# An antibody Fv against the KH-like domain of Der

The starting design is an antibody Fv that sits, mainly through its heavy chain, on the KH-like domain of the GTPase Der from Wolinella succinogenes.

Starting design: VH: EVQLVESGAEVKKPGSSVKVSCKASGDTSKVYKISWVRQAPGQGLEWMGGIVLVLGRTNYAQKFQGRVTITADESTSTAYMELSSLRSEDTAVYYCARKLNAIVTPSGVRYGGLVWGQGTTVTVSS VL: QSALTQPASVSGSLGQSVTISCTGSSSDVGNLKYVSWYQQHPGKAPNLMIYDTTRASGVSNRFSGSKSGNTASLTISGLQAEDEADYYCSSYTRSRQLVFGGGTKLTVL

Target: RRIPTSILNKTIMEASARHPLPSDHGKIVRIYYATQYGVCPPQISLVMNRPNSLHFSYKRYVVNFLRDRFDFEGSPILIRARKRG

A model of the two together, with the target as the first chain:
């Protein structure tokens, strides 16, 4: 099942606000928005200014946040980073 | 905050169905999941199932699989529980409850508990 | 029969402390993950007291939760008359079913 885009973005922004991504050499790492590009399993793109700074530990944090909000326990969730543009 | 208000008491005959509503109000943006729990007179709490409101994604207790249907209307932040083929032993108070969102951190997850509505009395008698 | 075992009743005198236990009785709940505690007065909806080991907002610091092995405990210190109620623990099975203990009636003497 596809997550409505507005709800997905609200949830991702909440996650990033609670625990911001670490800076990259003094530069802010920001998630601009998220899209769902697949289902079964849920497949999420994070559109970012610095996608190479999305480390696996932060991906795991985002996955756990989504699992709690949308009841995806026991399901794989795929997170990828993409640059804006 | 968030408040849950359930529909009014019902008296039903055996073999019929009942549909109880549960409307969330206040900061409904924080309401992701509603659970349904019942309590027969003098008895303990019994989980029936739950729903993720925005997805309509359900999970049912095995005891109620096939008799219970949980639905949601996300535009009104309302969940519904319908129990069919009622028997006298289905006489109970039916609660809806929202799950508090977990505290999720990079180091782990601390799950929240339930915050309850006022309950709906359903009486099944001839 | 519940997968979470609580004593049917406990009692204590005003000002004393009591502890209510909640024990996972099967392999399905033996790890006792994510235990919550609820207080229920007669005719009222259950009220969340403890989730995990965290006190819910507005709950007196006389209430505390702890866990050791497959047993969770709710301790109420400085017992007051209004603490007389039914108390339920809850947890999740491995198959993510929510289960409740059978409940404990607390009598304040």
């Amino acid at each position: 099942r596809r997550i409505p885009t507005s709800i997905l973005n609200k949830t991702i922004m909440e996650a990033s606000a609670r625990h911001p991504l670490p800076s990259d050499h003094g530069k802010i790492v920001r998630i601009y928005y998220a899209t769902q590009y697949g289902v079964c399993p849920p497949q999420i793109s994070l559109v970012m200014n610095r996608p190479n700074s999305l480390h696996f530990s932060y991906k795991r944090y985002v996955v756990n946040f989504l699992r709690d909000r949308f009841d995806f326990e026991g399901s794989p969730i795929l997170i990828r980073a993409r640059k804006r543009g | 905050e968030v408040q849950l208000v359930e529909s009014g008491a019902e008296v039903k005959k055996p073999g019929s169905s009942v549909k109880v509503s549960c409307k969330a109000s206040g900061d409904t943006s924080k309401v992701y999941k509603i659970s349904w729990v019942r309590q027969a007179p003098g008895q303990g709490l019994e989980w029936m199932g739950g729903i993720v409101l925005v997805l309509g994604r359900t999970n049912y207790a095995q005891k109620f699989q096939g008799r219970v249907t949980i639905t949601a209307d996300e535009s009104t932040s309302t969940a519904y529980m319908e129990l069919s083929s009622l028997r006298s032993e289905d006489t109970a108070v039916y609660y809806c409850a929202r799950k508090l969102n977990a505290i999720v951190t990079p180091s782990g997850v601390r799950y929240g508990g339930l915050v309850w509505g006022q309950g709906t009395t359903v009486t099944v008698s001839s | 029969q519940s997968a979470l075992t609580q004593p049917a009743s406990v009692s204590g005198s005003l000002g004393q402390s009591v502890t209510i236990s909640c024990t996972g009785s099967s392999s399905d709940v033996g790890n006792l993950k994510y235990v919550s505690w609820y207080q229920q007065h007669p005719g009222k909806a259950p009220n969340l007291m403890i989730y995990d080991t965290t006190r819910a907002s507005g709950v007196s610091n006389r209430f505390s939760g702890s866990k050791s092995g497959n047993t969770a405990s709710l301790t109420i210190s400085g017992l007051q008359a209004e603490d007389e109620a039914d108390y339920y623990c809850s947890s999740y099975t491995r198959s993510r079913q929510l289960v409740f203990g059978g409940g404990t009636k607390l009598t304040v003497l």

Binder residues carry H: for the heavy chain or L: for the light, and target residues have no prefix. Numbering runs sequentially along each chain. All structures and binding outcomes here come from computation, not measurement.

In CDR-H2, H:Val52, H:Val54 and H:Leu55 gather around Phe70. In CDR-H3, H:Val104 lies against the helical residues Tyr61, Asn64 and Phe65. Salt bridges join H:Lys33 to Asp71 and H:Lys99 to Asp68, while L:Arg96 rests on Glu73. Each mutant is made from the working design, the best so far, and its edits carry forward only if predicted binding improves.

1. Are H:Ser29 to Thr, H:Leu55 to Thr, H:Asn101 to Tyr and L:Arg96 to Leu likely to make the binder stickier? No, likely less sticky. The mutant cannot be placed reliably on the target, so its contacts are unknown. Threonine may cover the nonpolar Ile3 and Phe70 less well than H:Leu55 does, but any of the edits could be responsible.

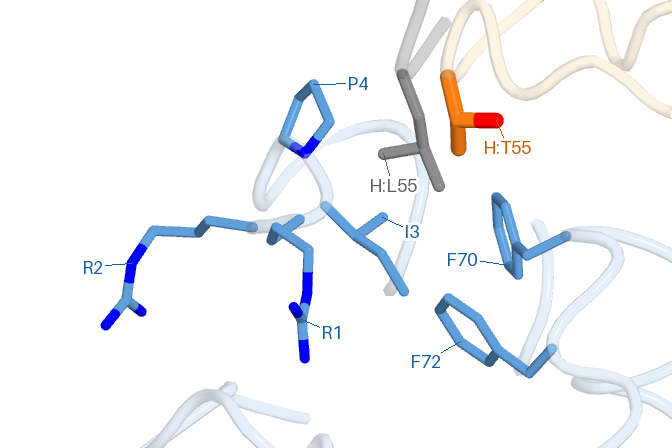
H:Leu55 to Thr, with the old side chain gray, the new one orange, and target residues including Ile3 and Phe70 blue. Each close-up shows one of several predicted models, with close polar atoms joined by dashes; the description keeps to bonds found in a majority of the models.

2. Do H:Tyr32 to Val, H:Arg57 to Ala and H:Asn101 to Pro undermine what the working design does well? No, the mutant is predicted to keep pace. H:Val32 still meets Arg69 but loses Phe70. H:Ala57 trades a hydrogen bond to the Asp71 backbone for contact with Arg1, and H:Pro101 leaves Arg69 and only grazes Asp68. The lost contacts seem dispensable here, or else are offset.

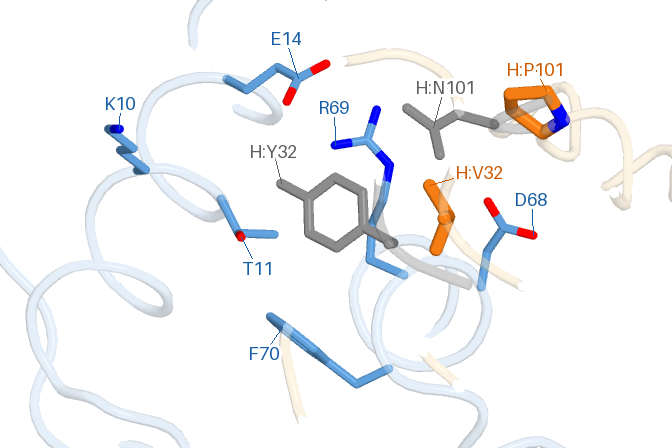
H:Tyr32 to Val and H:Asn101 to Pro, with Asp68, Arg69 and Phe70.

3. Is H:Asn101 to Pro alone expected to improve, impair or maintain binding? It likely maintains it. Asparagine lies against Arg69, whereas proline just brushes Asp68 and Arg69, suggesting that the asparagine contributes little in this setting.

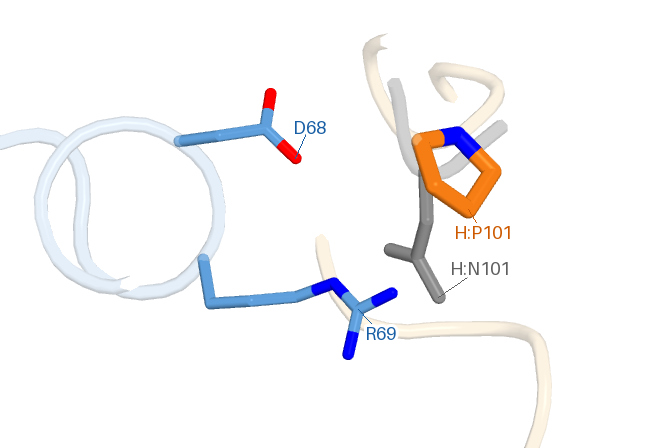
H:Asn101 to Pro, beside Asp68 and Arg69.

4. Would H:Lys99 to Tyr, H:Ala102 to Met, H:Tyr111 to Trp and L:Arg96 to Glu make the binder better? Probably not; it looks far worse. No dependable binding arrangement emerges. The edits remove the positive partner of Asp68, enlarge the alanine beside it, and put a negative charge where arginine meets Glu73. Each could plausibly suit this acidic patch poorly.

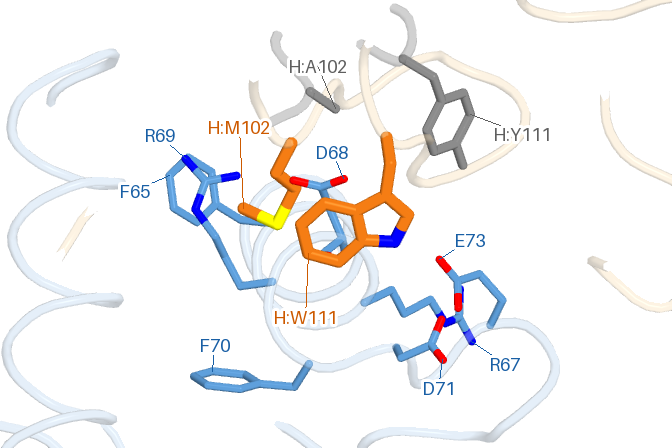
H:Ala102 to Met and H:Tyr111 to Trp, overlaid on the earlier design's pose near Asp68 and Glu73.

5. Are H:Ser29 to Trp, H:Asn101 to Tyr and H:Val104 to Trp likely to tighten the grip on the target? No, they likely loosen it. The mutant's placement is uncertain. H:Val104 fits against Tyr61, Asn64 and Phe65, where tryptophan may be too bulky, though the tyrosine replacing H:Asn101 beside Arg69 is also a suspect.

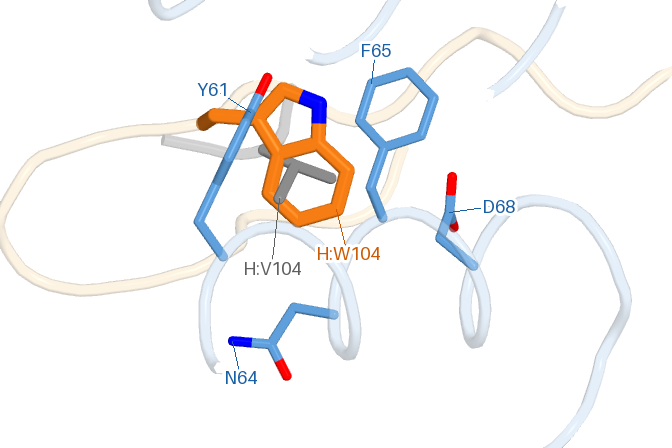
H:Val104 to Trp, with Tyr61, Asn64, Phe65 and Asp68.

6. Does L:Arg94 to Ser undermine the working design's strengths? No, it is predicted to build on them, and the edit is kept. Neither residue makes lasting contact with the target, so the effect is presumably indirect. H:Lys33 exchanges its Asp71 salt bridge for a hydrogen bond to the Asp68 backbone, and the H:Ala102 backbone gains a hydrogen bond to Arg69.

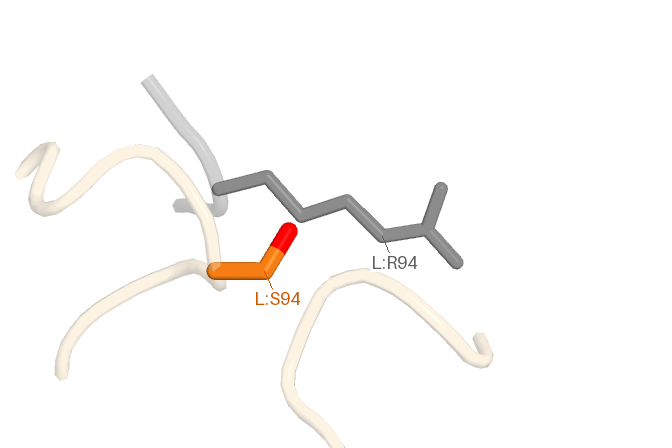
L:Arg94 to Ser, with no target residue close enough to draw.

7. Should H:Lys99 to Arg, H:Tyr111 to Arg and H:Gly112 to Thr improve, impair or maintain binding? They likely improve it, and all three carry forward. H:Arg99 preserves the Asp68 salt bridge. Where tyrosine only skims Asp68, H:Arg111 forms a salt bridge with Glu73, while H:Thr112 stays off the target. H:Lys33 also regains Asp71. Better charge pairing is a reasonable explanation, although no edit is tested alone.

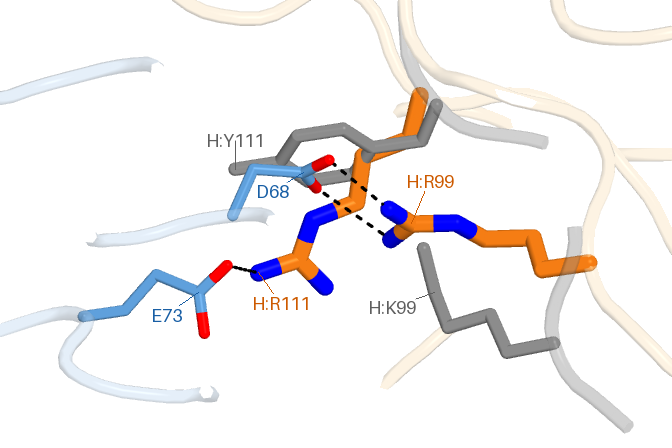
H:Tyr111 to Arg and H:Lys99 to Arg, with Asp68 and Glu73.

8. Would H:Pro106 to Ile and H:Arg111 to Glu give a better binder? Probably not; it looks much worse. The salt bridge from H:Arg111 to Glu73 disappears, and the acidic patch may repel the glutamate. H:Ile106 keeps Ser57 and Asn64 but loses proline's contact with Tyr61 and its backbone hydrogen bond to Arg60. H:Arg99 also ends up near the like-charged Arg69.

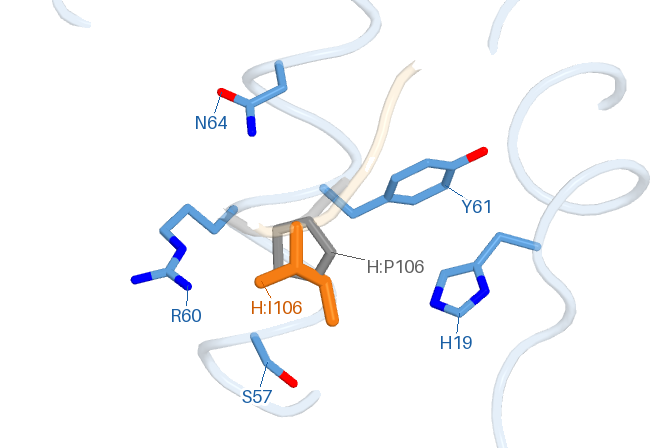
H:Pro106 to Ile, with Ser57, Arg60, Tyr61 and Asn64.

9. Are H:Tyr32 to Phe, H:Arg57 to Tyr, H:Arg99 to Lys and L:Arg96 to Thr likely to make the binder stickier? No, likely less sticky. H:Phe32, H:Lys99 and L:Thr96 retain their partners Arg69, Asp68 and Glu73. H:Tyr57 gives up the Asp71 backbone and Phe72 for Arg1. That may contribute, but a similar exchange is tolerated in mutant 2, so the cause remains unclear.

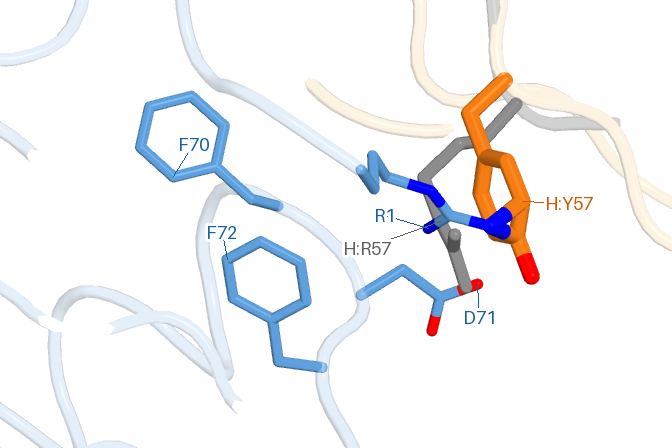
H:Arg57 to Tyr, with Arg1, Phe70, Asp71 and Phe72.

10. Does H:Asn101 to Pro undermine the current working design? Yes, it is predicted to. Asparagine now rests against Arg18, a contact proline loses while only brushing Asp68 and Arg69. The H:Thr105 backbone also lets go of Asn64, and hydrogen bonds around Asp68 rearrange. The same edit is neutral in mutant 3, so its cost appears to depend on the surrounding loops.

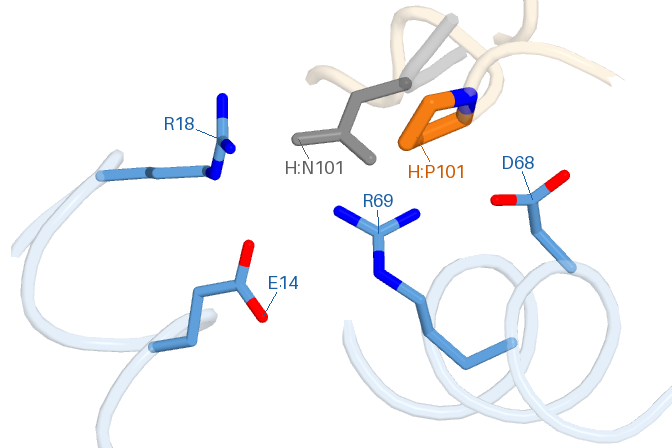
H:Asn101 to Pro, with Glu14, Arg18, Asp68 and Arg69.

11. Are H:Val52 to Thr, H:Arg99 to Leu, H:Pro106 to Ala and H:Val109 to Leu expected to improve, impair or maintain binding? They likely impair it. Uncharged H:Leu99 cannot form the Asp68 salt bridge, the more polar H:Thr52 loses Phe70, and the smaller H:Ala106 loses Tyr61. H:Leu109 shifts from Asn64 toward Arg67. A new salt bridge between L:Arg96 and Asp71 apparently cannot compensate.

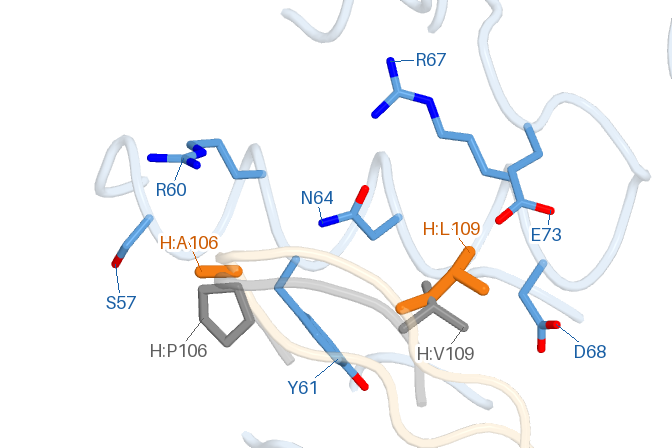
H:Pro106 to Ala and H:Val109 to Leu, with Tyr61, Asn64, Arg67 and Asp68.

12. Would H:Tyr32 to Leu and H:Leu55 to His make the binder better? Probably not; it looks worse. H:Leu32 keeps Arg69. H:His55 gains hydrogen bonds with Arg1 and the Phe70 backbone but loses leucine's packing against Phe70 and Phe72, and H:Val52 leaves Phe70 too. Polar bonds may be a poor substitute for covering these aromatic rings.

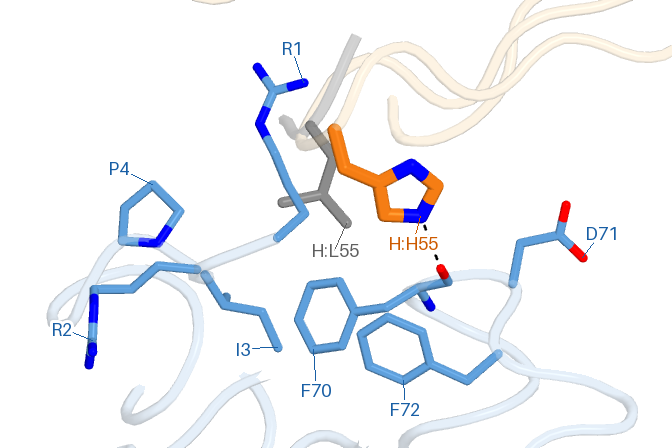
H:Leu55 to His, with Arg1, Ile3, Phe70 and Phe72.

13. Are H:Val31 to Ile, H:Tyr32 to Val, H:Asn101 to Gly and H:Ser107 to Lys likely to make the binder stickier? Yes, likely stickier, and all four join the working design. H:Val32 keeps Arg69, H:Gly101 leaves Arg18 and hardly reaches the target, and neither H:Ile31 nor H:Lys107 holds a contact. The gains center on Asp68, which loses its hydrogen bond with H:Lys33 but adds others with H:Arg99 and H:Ala102, plus a salt bridge with H:Arg111. Glycine's flexibility may help the loop settle, though its share is unknown.

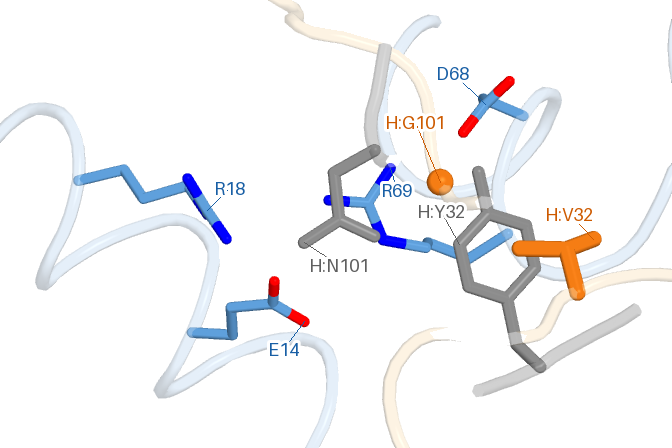
H:Tyr32 to Val and H:Asn101 to Gly, with Arg18, Asp68 and Arg69.

14. Do H:Val52 to Met and L:Tyr34 to Gly undermine what already works? Yes, the predicted loss is large. H:Met52 retains Asp71 but not Phe70. Glycine has no side chain to replace the tyrosine's hydrogen bond and packing with Glu73, and neighboring L:Lys33 loses its Glu73 salt bridge as well. Weaker holds at both sites probably contribute.

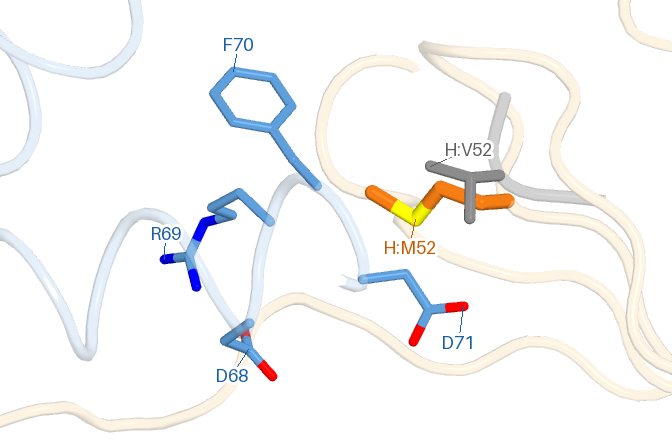
H:Val52 to Met, near Phe70 and Asp71.

15. Should H:Gly101 to Ser, H:Ala102 to Val and L:Tyr34 to Asn improve, impair or maintain binding? They likely impair it severely. H:Ser101 gains a hydrogen bond to Arg69, but H:Val102 loses alanine's backbone bonds to Asp68 and Arg69, perhaps because its branched side chain holds the loop away. The shorter L:Asn34 scarcely reaches Glu73, and the L:Lys33 salt bridge again breaks.

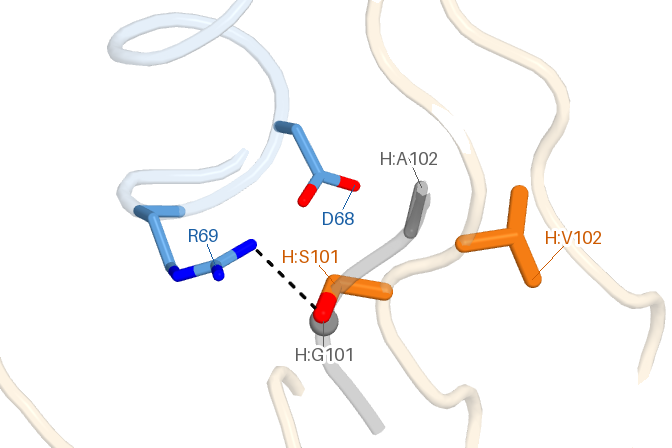
H:Ala102 to Val and H:Gly101 to Ser, beside Asp68 and Arg69.

16. Would H:Leu53 to Pro and H:Ile103 to Glu make the binder better? Probably, yes, and both are kept. Neither position engages the target steadily before or after. Elsewhere, H:Lys33 settles against Asp71 and H:Val104 against Asp68. A change in loop shape is possible, but the contacts do not establish the reason.

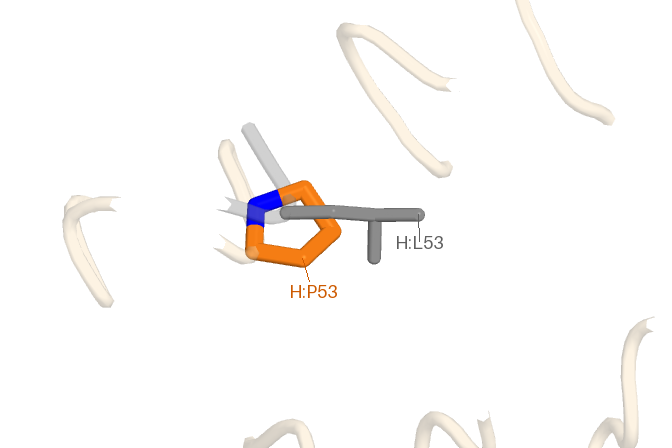
H:Leu53 to Pro, with no target residue near enough to show.

17. Are H:Arg99 to Lys, H:Pro106 to Leu and H:Arg111 to Tyr likely to strengthen the hold on the target? No, they likely weaken it. H:Lys99 keeps the Asp68 salt bridge without arginine's hydrogen bond to that residue's backbone. H:Tyr111 forfeits salt bridges to Asp68 and Glu73, and H:Leu106 swaps His19 for Tyr58 while keeping Tyr61. Lost charge pairing would fit mutants 7 and 8.

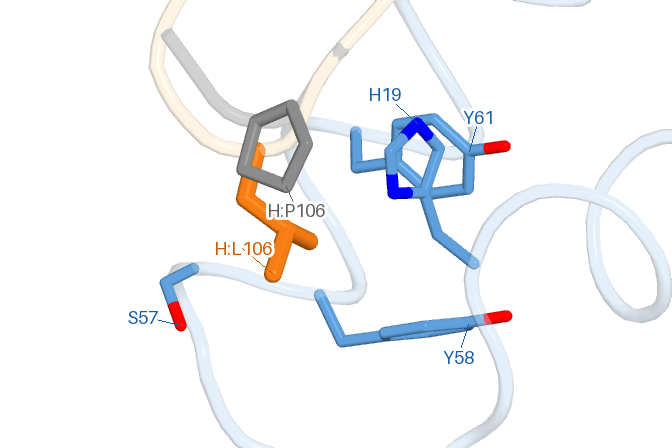
H:Pro106 to Leu, with His19, Ser57, Tyr58 and Tyr61.

18. Do H:Val54 to Pro, H:Leu55 to Gly, H:Ala102 to Leu and H:Val104 to Ile undermine the working design? Yes, they are predicted to do so badly. No trustworthy placement is found. The first two replace side chains covering Ile3, Ile7 and Phe70, while the others add bulk where CDR-H3 meets the helix. Lost packing and crowding are both plausible.

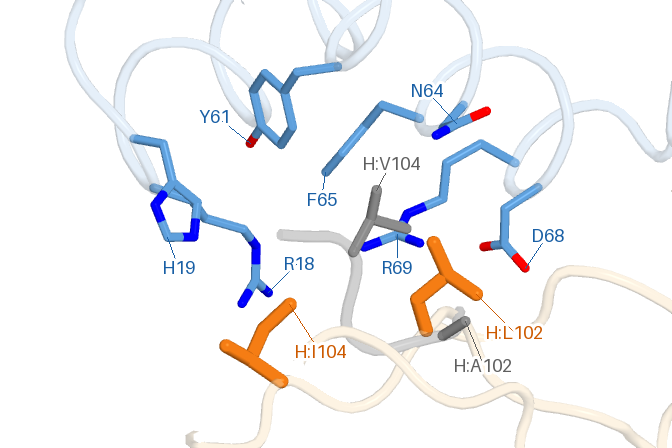
H:Val104 to Ile and H:Ala102 to Leu, overlaid on the earlier design's pose near Tyr61, Phe65 and Asp68.

The best design overall is mutant 16, which also carries the edits of mutants 6, 7 and 13. It is predicted to bind far better than the start, with a confidently modelled interface.

Final design: VH: EVQLVESGAEVKKPGSSVKVSCKASGDTSKIVKISWVRQAPGQGLEWMGGIVPVLGRTNYAQKFQGRVTITADESTSTAYMELSSLRSEDTAVYYCARRLGAEVTPKGVRRTGLVWGQGTTVTVSS VL: QSALTQPASVSGSLGQSVTISCTGSSSDVGNLKYVSWYQQHPGKAPNLMIYDTTRASGVSNRFSGSKSGNTASLTISGLQAEDEADYYCSSYTSSRQLVFGGGTKLTVL

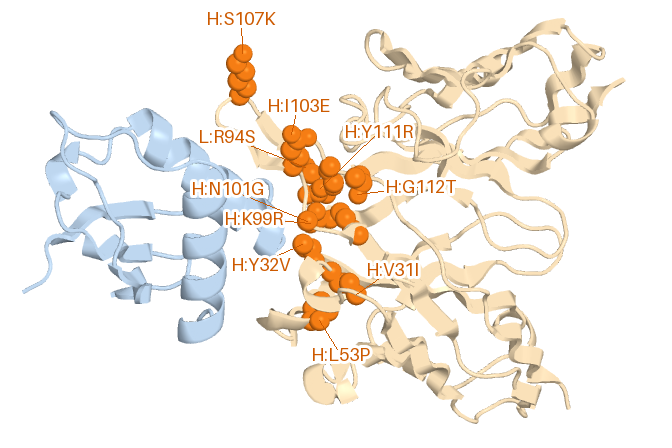
The whole final complex, with the target pale blue, the binder pale orange, and side chains that differ from the start as orange spheres.

The predictions favor positive side chains around the target's Asp68, Asp71 and Glu73. H:Arg99 and H:Arg111 pair with Asp68, H:Lys33 and L:Arg96 with Asp71, and H:Arg111 and L:Lys33 with Glu73, which also takes a hydrogen bond from L:Tyr34. They also favor moderately sized nonpolar residues: H:Val54 and H:Leu55 over Ile3, Ile7 and Phe70, H:Val52 beside Asp71, and H:Val104 and H:Pro106 around Tyr61. Small H:Ala102 appears to let the backbone reach Asp68 and Arg69.

The predictions argue against enlarging H:Ala102 or H:Val104, shortening L:Tyr34, replacing H:Val52 or H:Pro106, making H:Leu55 polar or tiny, and removing positive charge at H:Arg99 or H:Arg111. These warnings all come from combined edits, so the overall pattern is firmer than the verdict on any single position.